# Nanobody variants against a bacterial 2Fe-2S ferredoxin-type domain-containing protein

Target sequence: MNKRQISFTDDKYEPVELPDEACLSEHLTVQNSPILFGCRIGICGTCLVEVVSEKDPLTERTENEKEFLDALLPDRKECRLACQVNINTDIKLKKIEL

Starting nanobody, numbered sequentially along the chain: QVQLVESGGGLVQAGGSLRLSCAASESISNMYMMGWFRQAPGPEREFVATIIIRNGRTYYRNSVKGRFTISRDNAKNTVYLQMNNMKPEDTAVYYCAAIARSRYRPGEIITYWGQGTQVTVSS

Structure prediction before any mutation:
Amino acid sequence: MNKRQISFTDDKYEPVELPDEACLSEHLTVQNSPILFGCRIGICGTCLVEVVSEKDPLTERTENEKEFLDALLPDRKECRLACQVNINTDIKLKKIEL
Amino acid sequence: QVQLVESGGGLVQAGGSLRLSCAASESISNMYMMGWFRQAPGPEREFVATIIIRNGRTYYRNSVKGRFTISRDNAKNTVYLQMNNMKPEDTAVYYCAAIARSRYRPGEIITYWGQGTQVTVSS
């Protein structure tokens, strides 16, 4: 029953509340977030974000997400592909422009 | 600076075929992945297809699986999109993209975009 708060460094966007375990790509839209989604399977990079803060540890990266991030951003452990995140805590996200 | 140039767009009747090309100004072996996005009237570029350069694995948007095929020719530094059995909903400007590690700013990604090629599918 917990709601999780997703906030953004882009101040044009208000925080969004989602149910626990919600998939970000199913709930974040161009109207409520700066984050864009493409393939939704962790391979295109459209949803790349930096997690600026998290209240508790997020779920682990998925296999495709690891392959993408290890190849392109091996030293940026704070980065995620948002389409691979089911929310389990409050977070603040920064969109990384492709 | 890498340049991507798309070609092969045009007008096609439903059920027809087109082949898009994306020529890169340097070796595509320097890229992590290359792919195609498209933009119909509206706000968003949508993912169409991608190929991981080092291993050749391909991925497709569900609505184009079985109809579109992405391929590459490393010797020509070119990526192709073969589009078969085209439908009016495939009408869009098609953009080539390439994603790589930045050579000049460690810890950053660089993305190259083409200028786009119009594809129109008439019913």

Every structure and change in binding described here is computed from a model of the interface, not measured.

## Ile99 to Phe

Binder Ile99, in CDR3, rests against target Leu72. Before Ile99 to Phe goes on an order sheet, does it hurt binding?

Prediction: Yes, binding suffers. The nanobody adopts a different pose, with Phe99 against target Cys44. The ring may be too bulky for the original fit. The starting design remains the current lead, the one each new mutation is made on and compared with.

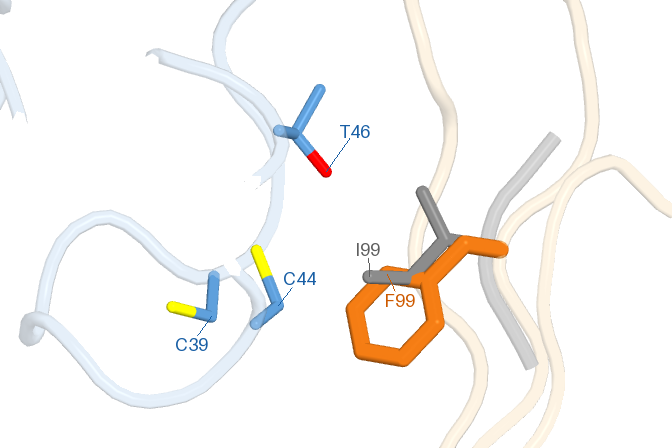
Ile99 to Phe near target Cys39, Cys44 and Thr46, with the old binder laid onto the new pose, the old side chain gray, the new one orange and target residues blue. The close-ups each come from a single predicted structure, whose polar contacts are dashed; some don't hold up in repeat predictions, and the text doesn't count them.

## Ile99 to Ala

Alanine trims away most of the side chain that meets target Leu72. Is Ile99 to Ala likely to strengthen binding?

Prediction: No, it probably weakens it greatly. No reliable pose emerges, which suggests that a methyl group is too small to fill this hydrophobic site.

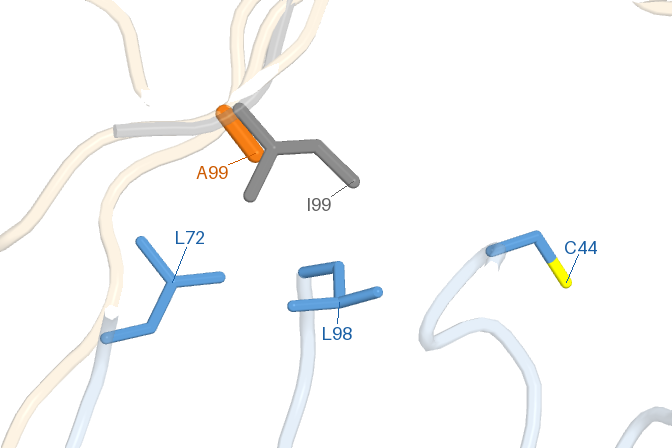
Ile99 to Ala, with target Cys44, Leu72 and Leu98.

## Met33 to Leu

In CDR1, binder Met33 touches target Cys44 and Phe68. If we swap in leucine, does the binder hold on any differently?

Prediction: Not really; about the same as before. Leu33 only grazes target Ile43 and Cys44, and binder Ile109 loses target Phe68. Methionine's contacts seem to add little, though the current lead keeps it.

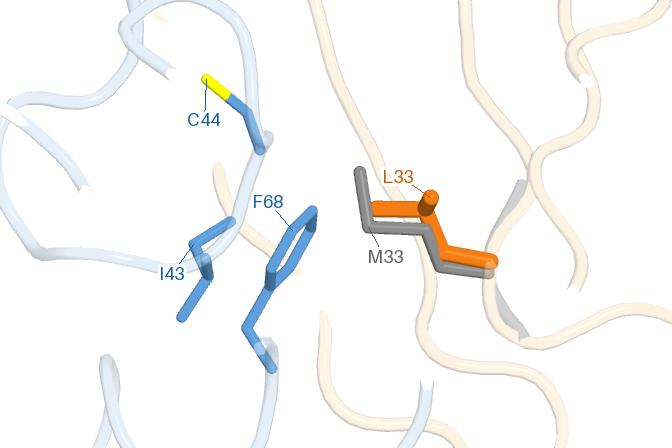
Met33 to Leu, with target Ile43, Cys44 and Phe68.

## Arg101 to Val

Binder Arg101, in CDR3, lies against target Leu72 and Pro74. Is Arg101 to Val a help, a hindrance or neither for binding?

Prediction: A hindrance. The nanobody cannot be placed with confidence, so no contacts explain the result. Valine branches close to the backbone, which may suit this loop poorly.

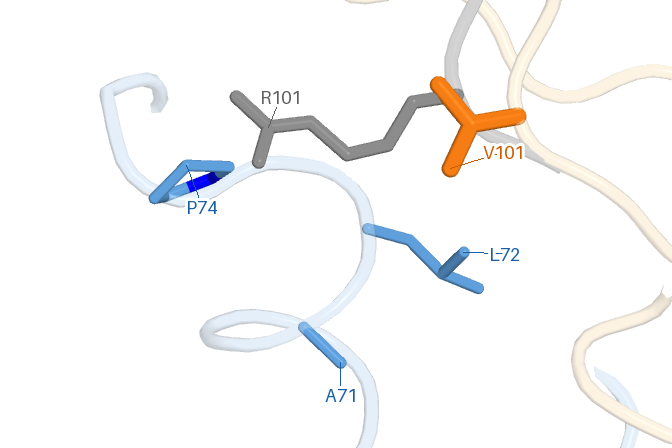
Arg101 to Val, with target Ala71, Leu72 and Pro74.

## Ile109 to Asn

Binder Ile109, also in CDR3, nestles among target Phe68, Leu72 and Leu73. What is the binding consequence of Ile109 to Asn?

Prediction: Decline. The binder sits differently, with Asn109 against target Thr46. A polar amide is probably a poor partner for the oily cluster that isoleucine covers.

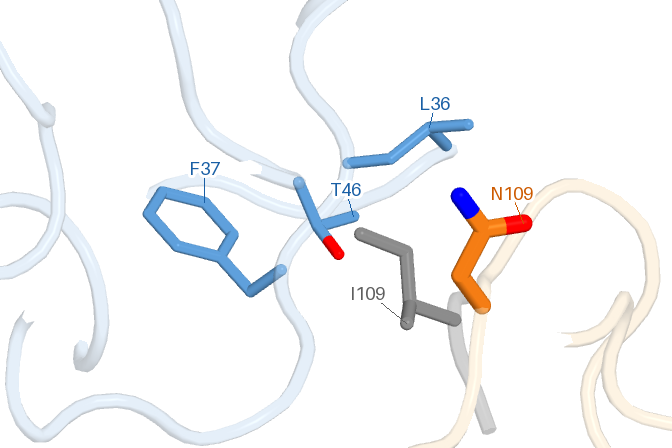
Ile109 to Asn near target Leu36, Phe37 and Thr46, with the old binder laid onto the new pose.

## Thr111 to Met

Near the end of CDR3, binder Thr111 meets target Leu98. Would Thr111 to Met hurt the binder's grip?

Prediction: No, it would improve it. Met111 keeps the Leu98 contact. Binder Ile99 gains target Phe68, binder Ile109 gains target Leu48, and binder Asn55 hydrogen-bonds to target Glu67, while binder Phe47 loses target Cys44. A longer, nonpolar side chain plausibly suits Leu98 better and helps seat CDR3. This design becomes the current lead.

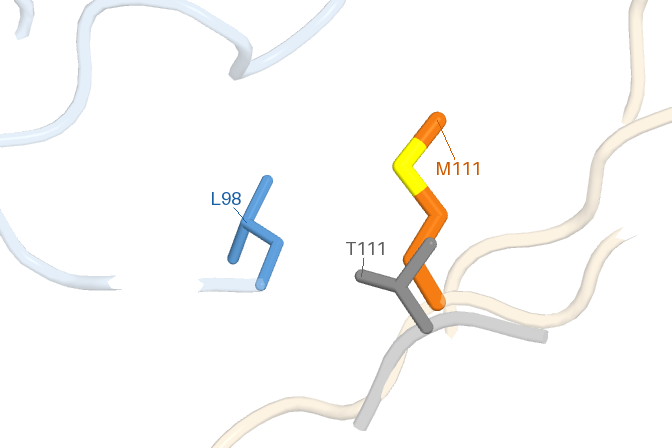
Thr111 to Met, with target Leu98.

## Ile99 to Gln

Binder Ile99 now touches both Phe68 and Leu72 on a target helix. Before anyone orders Ile99 to Gln, does it hurt binding?

Prediction: Yes, binding suffers badly. The model finds no dependable pose. Burying an amide without hydrogen-bond partners is costly, and that is the likely problem here.

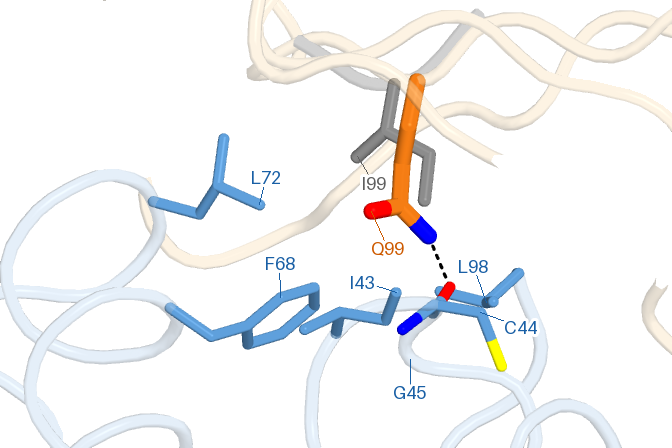
Ile99 to Gln, with target Ile43, Cys44, Gly45, Phe68, Leu72 and Leu98.

## Tyr32 to Leu

Binder Tyr32, in CDR1, covers Phe68, Ala71 and Leu72 on the same target helix. Is Tyr32 to Leu likely to strengthen binding?

Prediction: No, it probably weakens it. The pose shifts, leaving Leu32 on target Leu72 and Leu73. The framework gains contacts, including a salt bridge from Glu44 to target Arg40, but binder Asn55, Tyr59 and Ile99 lose target Glu67, Ile41 and Phe68, respectively. Hydrophobicity alone seems unable to replace the broad ring.

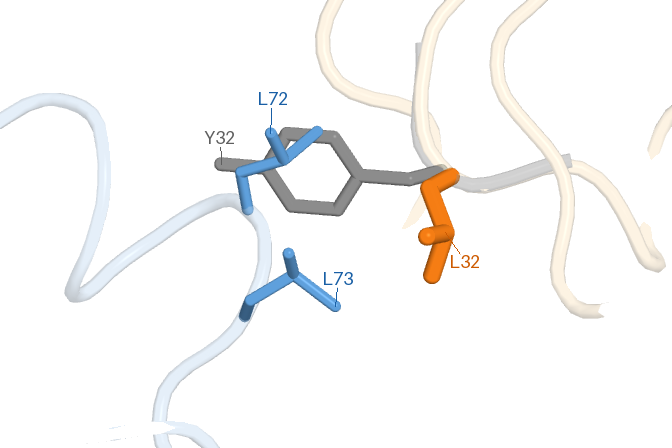
Tyr32 to Leu near target Leu72 and Leu73, with the old binder laid onto the new pose.

## Arg101 to Pro

Binder Arg101 reaches target Leu72 and Pro74. With proline swapped in, does the binder hold the target any differently?

Prediction: Not really; much as before. Pro101 retains only Leu72, so neither the positive charge nor the Pro74 contact appears essential. The mutation is not carried forward.

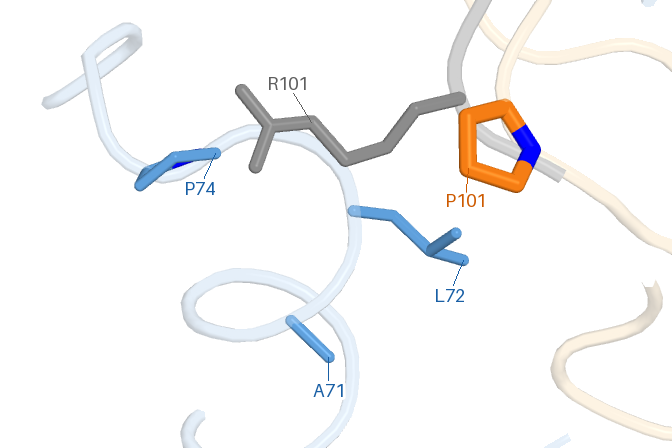
Arg101 to Pro, with target Ala71, Leu72 and Pro74.

## Tyr32 to Asp

Here a short acidic side chain replaces the ring lying on target Phe68, Ala71 and Leu72. What is the verdict on Tyr32 to Asp: help, hindrance or neither?

Prediction: A major hindrance. No trustworthy pose results. Aspartate gives up the ring's surface and would probably have to shed water beside nonpolar residues that offer nothing in return.

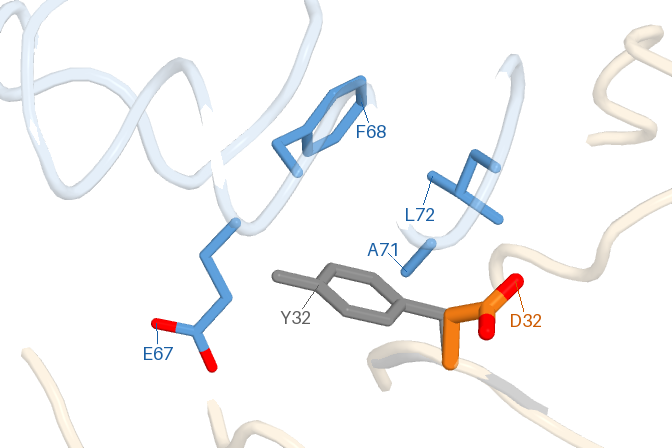
Tyr32 to Asp near target Glu67, Phe68, Ala71 and Leu72, with the variant laid onto the earlier design's pose.

## Tyr32 to Pro

Proline takes the place of the same tyrosine, over target Phe68, Ala71 and Leu72. Which word describes the effect on binding?

Prediction: Decline, and a steep one. The binder's placement is again uncertain. Proline likely cannot span the helix face, and it may also distort CDR1.

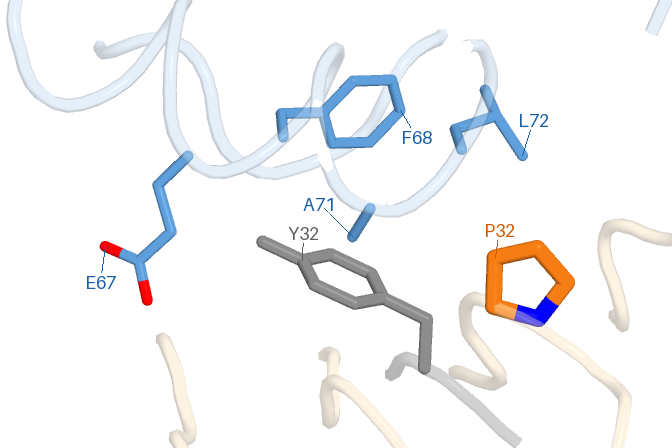
Tyr32 to Pro, with target Glu67, Phe68, Ala71 and Leu72.

## Arg101 to Phe

The current lead still has Arg101 against target Leu72 and Pro74. Would Arg101 to Phe hurt its grip?

Prediction: Yes, it would weaken binding sharply. Phe101 keeps only Leu72, and binder Asn55 loses its hydrogen bond to target Glu67. Proline makes the same direct contact without penalty, so the contacts explain little. The large, rigid ring may be hard to accommodate.

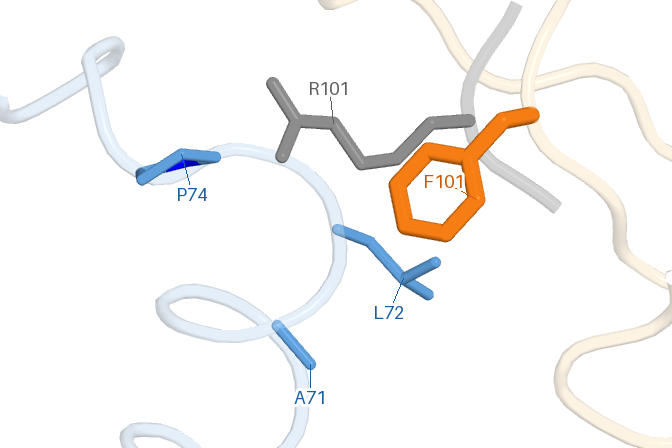
Arg101 to Phe, with target Ala71, Leu72 and Pro74.

## Arg57 to Lys

Binder Arg57, in CDR2, forms a salt bridge with target Glu67 in the starting design, but only brushes target Asn64 and Glu67 in the current lead. Before Arg57 to Lys is ordered, does it hurt binding?

Prediction: No, it is essentially neutral. Lys57 makes no consistent contact, while binder Arg101 gains a hydrogen bond to the backbone of target Ala71. Position 57 seems peripheral here, and the arginine stays.

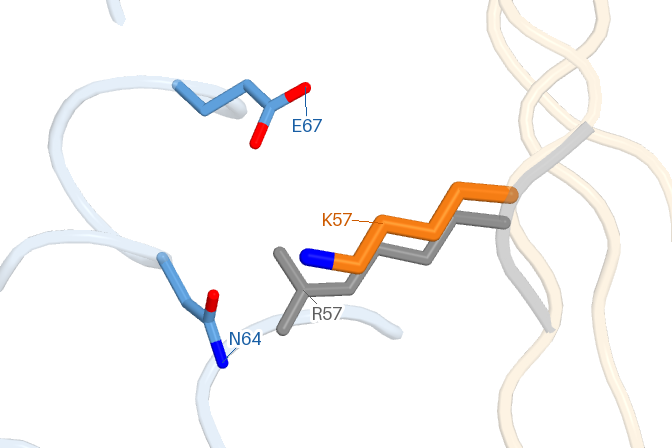
Arg57 to Lys, with target Asn64 and Glu67.

## Ile99 to Leu

Binder Ile99 sits on target Phe68 and Leu72. Is its isomer, leucine, likely to strengthen binding?

Prediction: Yes, likely. Leu99 touches the same pair, and the hydrogen bond from binder Asn55 to target Glu67 disappears, so the contacts do not account for the gain. Branching farther from the backbone may give a snugger fit at the same size. Leu99 joins Met111 in the current lead.

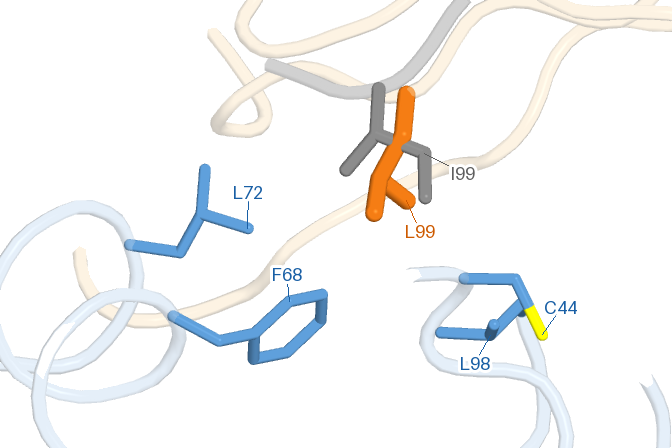
Ile99 to Leu, with target Cys44, Phe68, Leu72 and Leu98.

## Ala100 to Gly

Binder Ala100, in CDR3, only skims target Leu72. If we swap in glycine, does the hold on the target change?

Prediction: Not really; it stays about level. Gly100 has the same faint contact, suggesting that the methyl group does little. The current lead retains alanine.

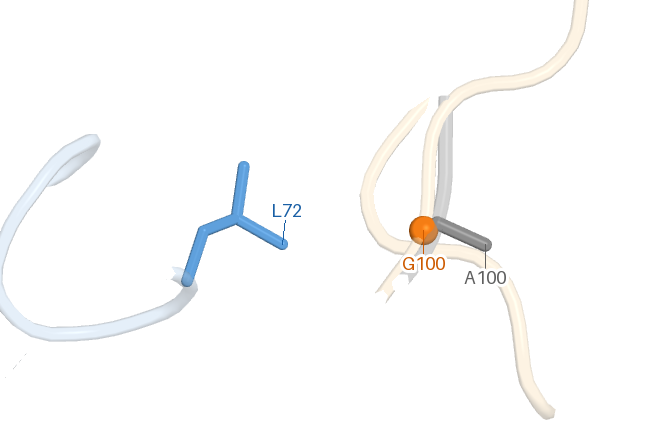
Ala100 to Gly, with target Leu72.

## Tyr32 to Ala

Binder Tyr32 still spans target Phe68, Ala71 and Leu72. Does Tyr32 to Ala count as a help, a hindrance or neither?

Prediction: A severe hindrance. Ala32 reaches only Leu72. Together with the leucine, aspartate and proline designs, this suggests that the helix needs a large, flat side chain across it.

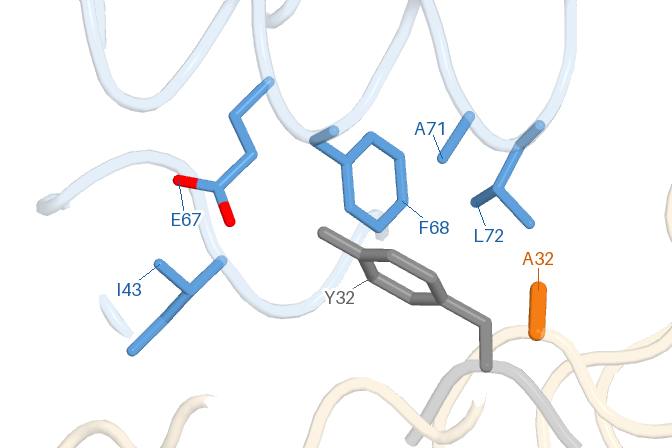
Tyr32 to Ala, with target Ile43, Glu67, Phe68, Ala71 and Leu72.

## Met33 to Ser

In the current lead, binder Met33 leans on target Cys44. What does Met33 to Ser mean for binding?

Prediction: Improvement. Ser33 has no persistent contact of its own, but binder Phe47 regains target Cys44. A small residue may let the framework settle against this target loop, which would also fit the lack of benefit from the bulkier leucine. Ser33 is carried into the current lead.

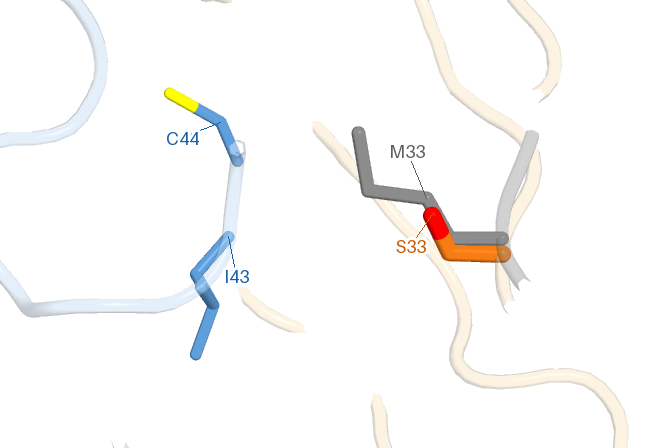
Met33 to Ser, with target Ile43 and Cys44.

## Leu99 to Ala

Binder Leu99 presses on target Phe68 and Leu72. Would Leu99 to Ala hurt the binder's grip?

Prediction: Yes, it would weaken binding greatly. Ala99 hardly reaches Leu72, binder Phe47 loses target Cys44, and binder Ile109 loses target Leu48. Underfilling this site appears to loosen other parts of the interface too.

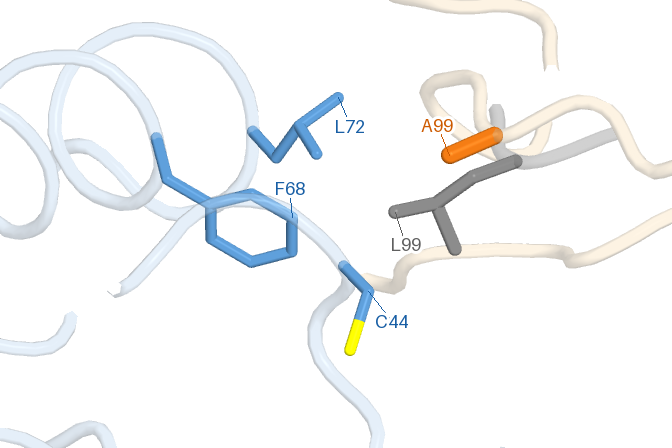
Leu99 to Ala, with target Cys44, Phe68 and Leu72.

## Tyr59 to Met

Binder Tyr59, in CDR2, lies across Ile41 and Ile43 in a target loop. Before Tyr59 to Met goes out for synthesis, does it hurt binding?

Prediction: Yes, binding suffers heavily. Met59 touches both isoleucines and binder Arg57 gains a hydrogen bond to target Asn64, yet binder Glu44 and Phe47 lose target Val30 and Cys44, respectively. A rigid ring may brace this side of the interface better than a flexible chain.

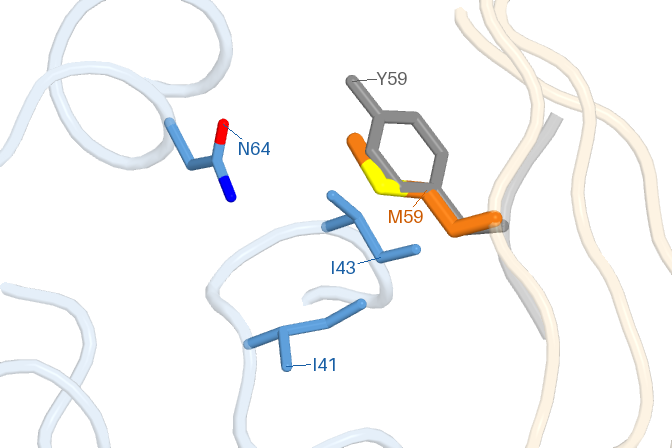
Tyr59 to Met, with target Ile41, Ile43 and Asn64.

## Met33 to Ser, Ile99 to Leu and Thr111 to Met together

The best design of the series carries these three mutations. It is predicted to bind far better than the start, with a confidently modelled interface.

Final sequence: QVQLVESGGGLVQAGGSLRLSCAASESISNMYSMGWFRQAPGPEREFVATIIIRNGRTYYRNSVKGRFTISRDNAKNTVYLQMNNMKPEDTAVYYCAALARSRYRPGEIIMYWGQGTQVTVSS

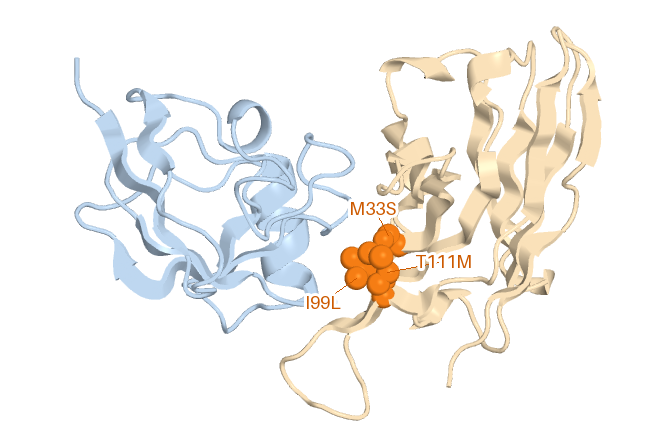
The whole final complex, with the target pale blue, the binder pale orange and side chains that differ from the start as orange spheres.

## What this target wants from a binder

The predictions favor well-fitted hydrophobic cover for the target helix at Phe68, Ala71 and Leu72. On the binder, that means tyrosine at 32, a medium aliphatic residue at 99, preferably leucine, and isoleucine at 109, which in the final design also reaches target Leu48, Leu73 and Leu98. Methionine is favored over threonine at 111, beside target Leu98.

Along the target loop from Gly38 to Cys44, the modelled interface rests on binder Phe47 and Tyr59, joined by Phe37 and Thr50. Of these, only Tyr59 is tested, and its ring is strongly preferred to methionine. Nearby, a small serine at binder position 33 does better than either larger residue tried.

The binder has some freedom elsewhere: lysine at 57, glycine at 100 and proline at 101 each leave predicted binding about level. The predictions argue against replacing either interface tyrosine with a nonaromatic residue, placing polar amides at 99 or 109, underfilling or overfilling 99, and putting valine or phenylalanine at 101.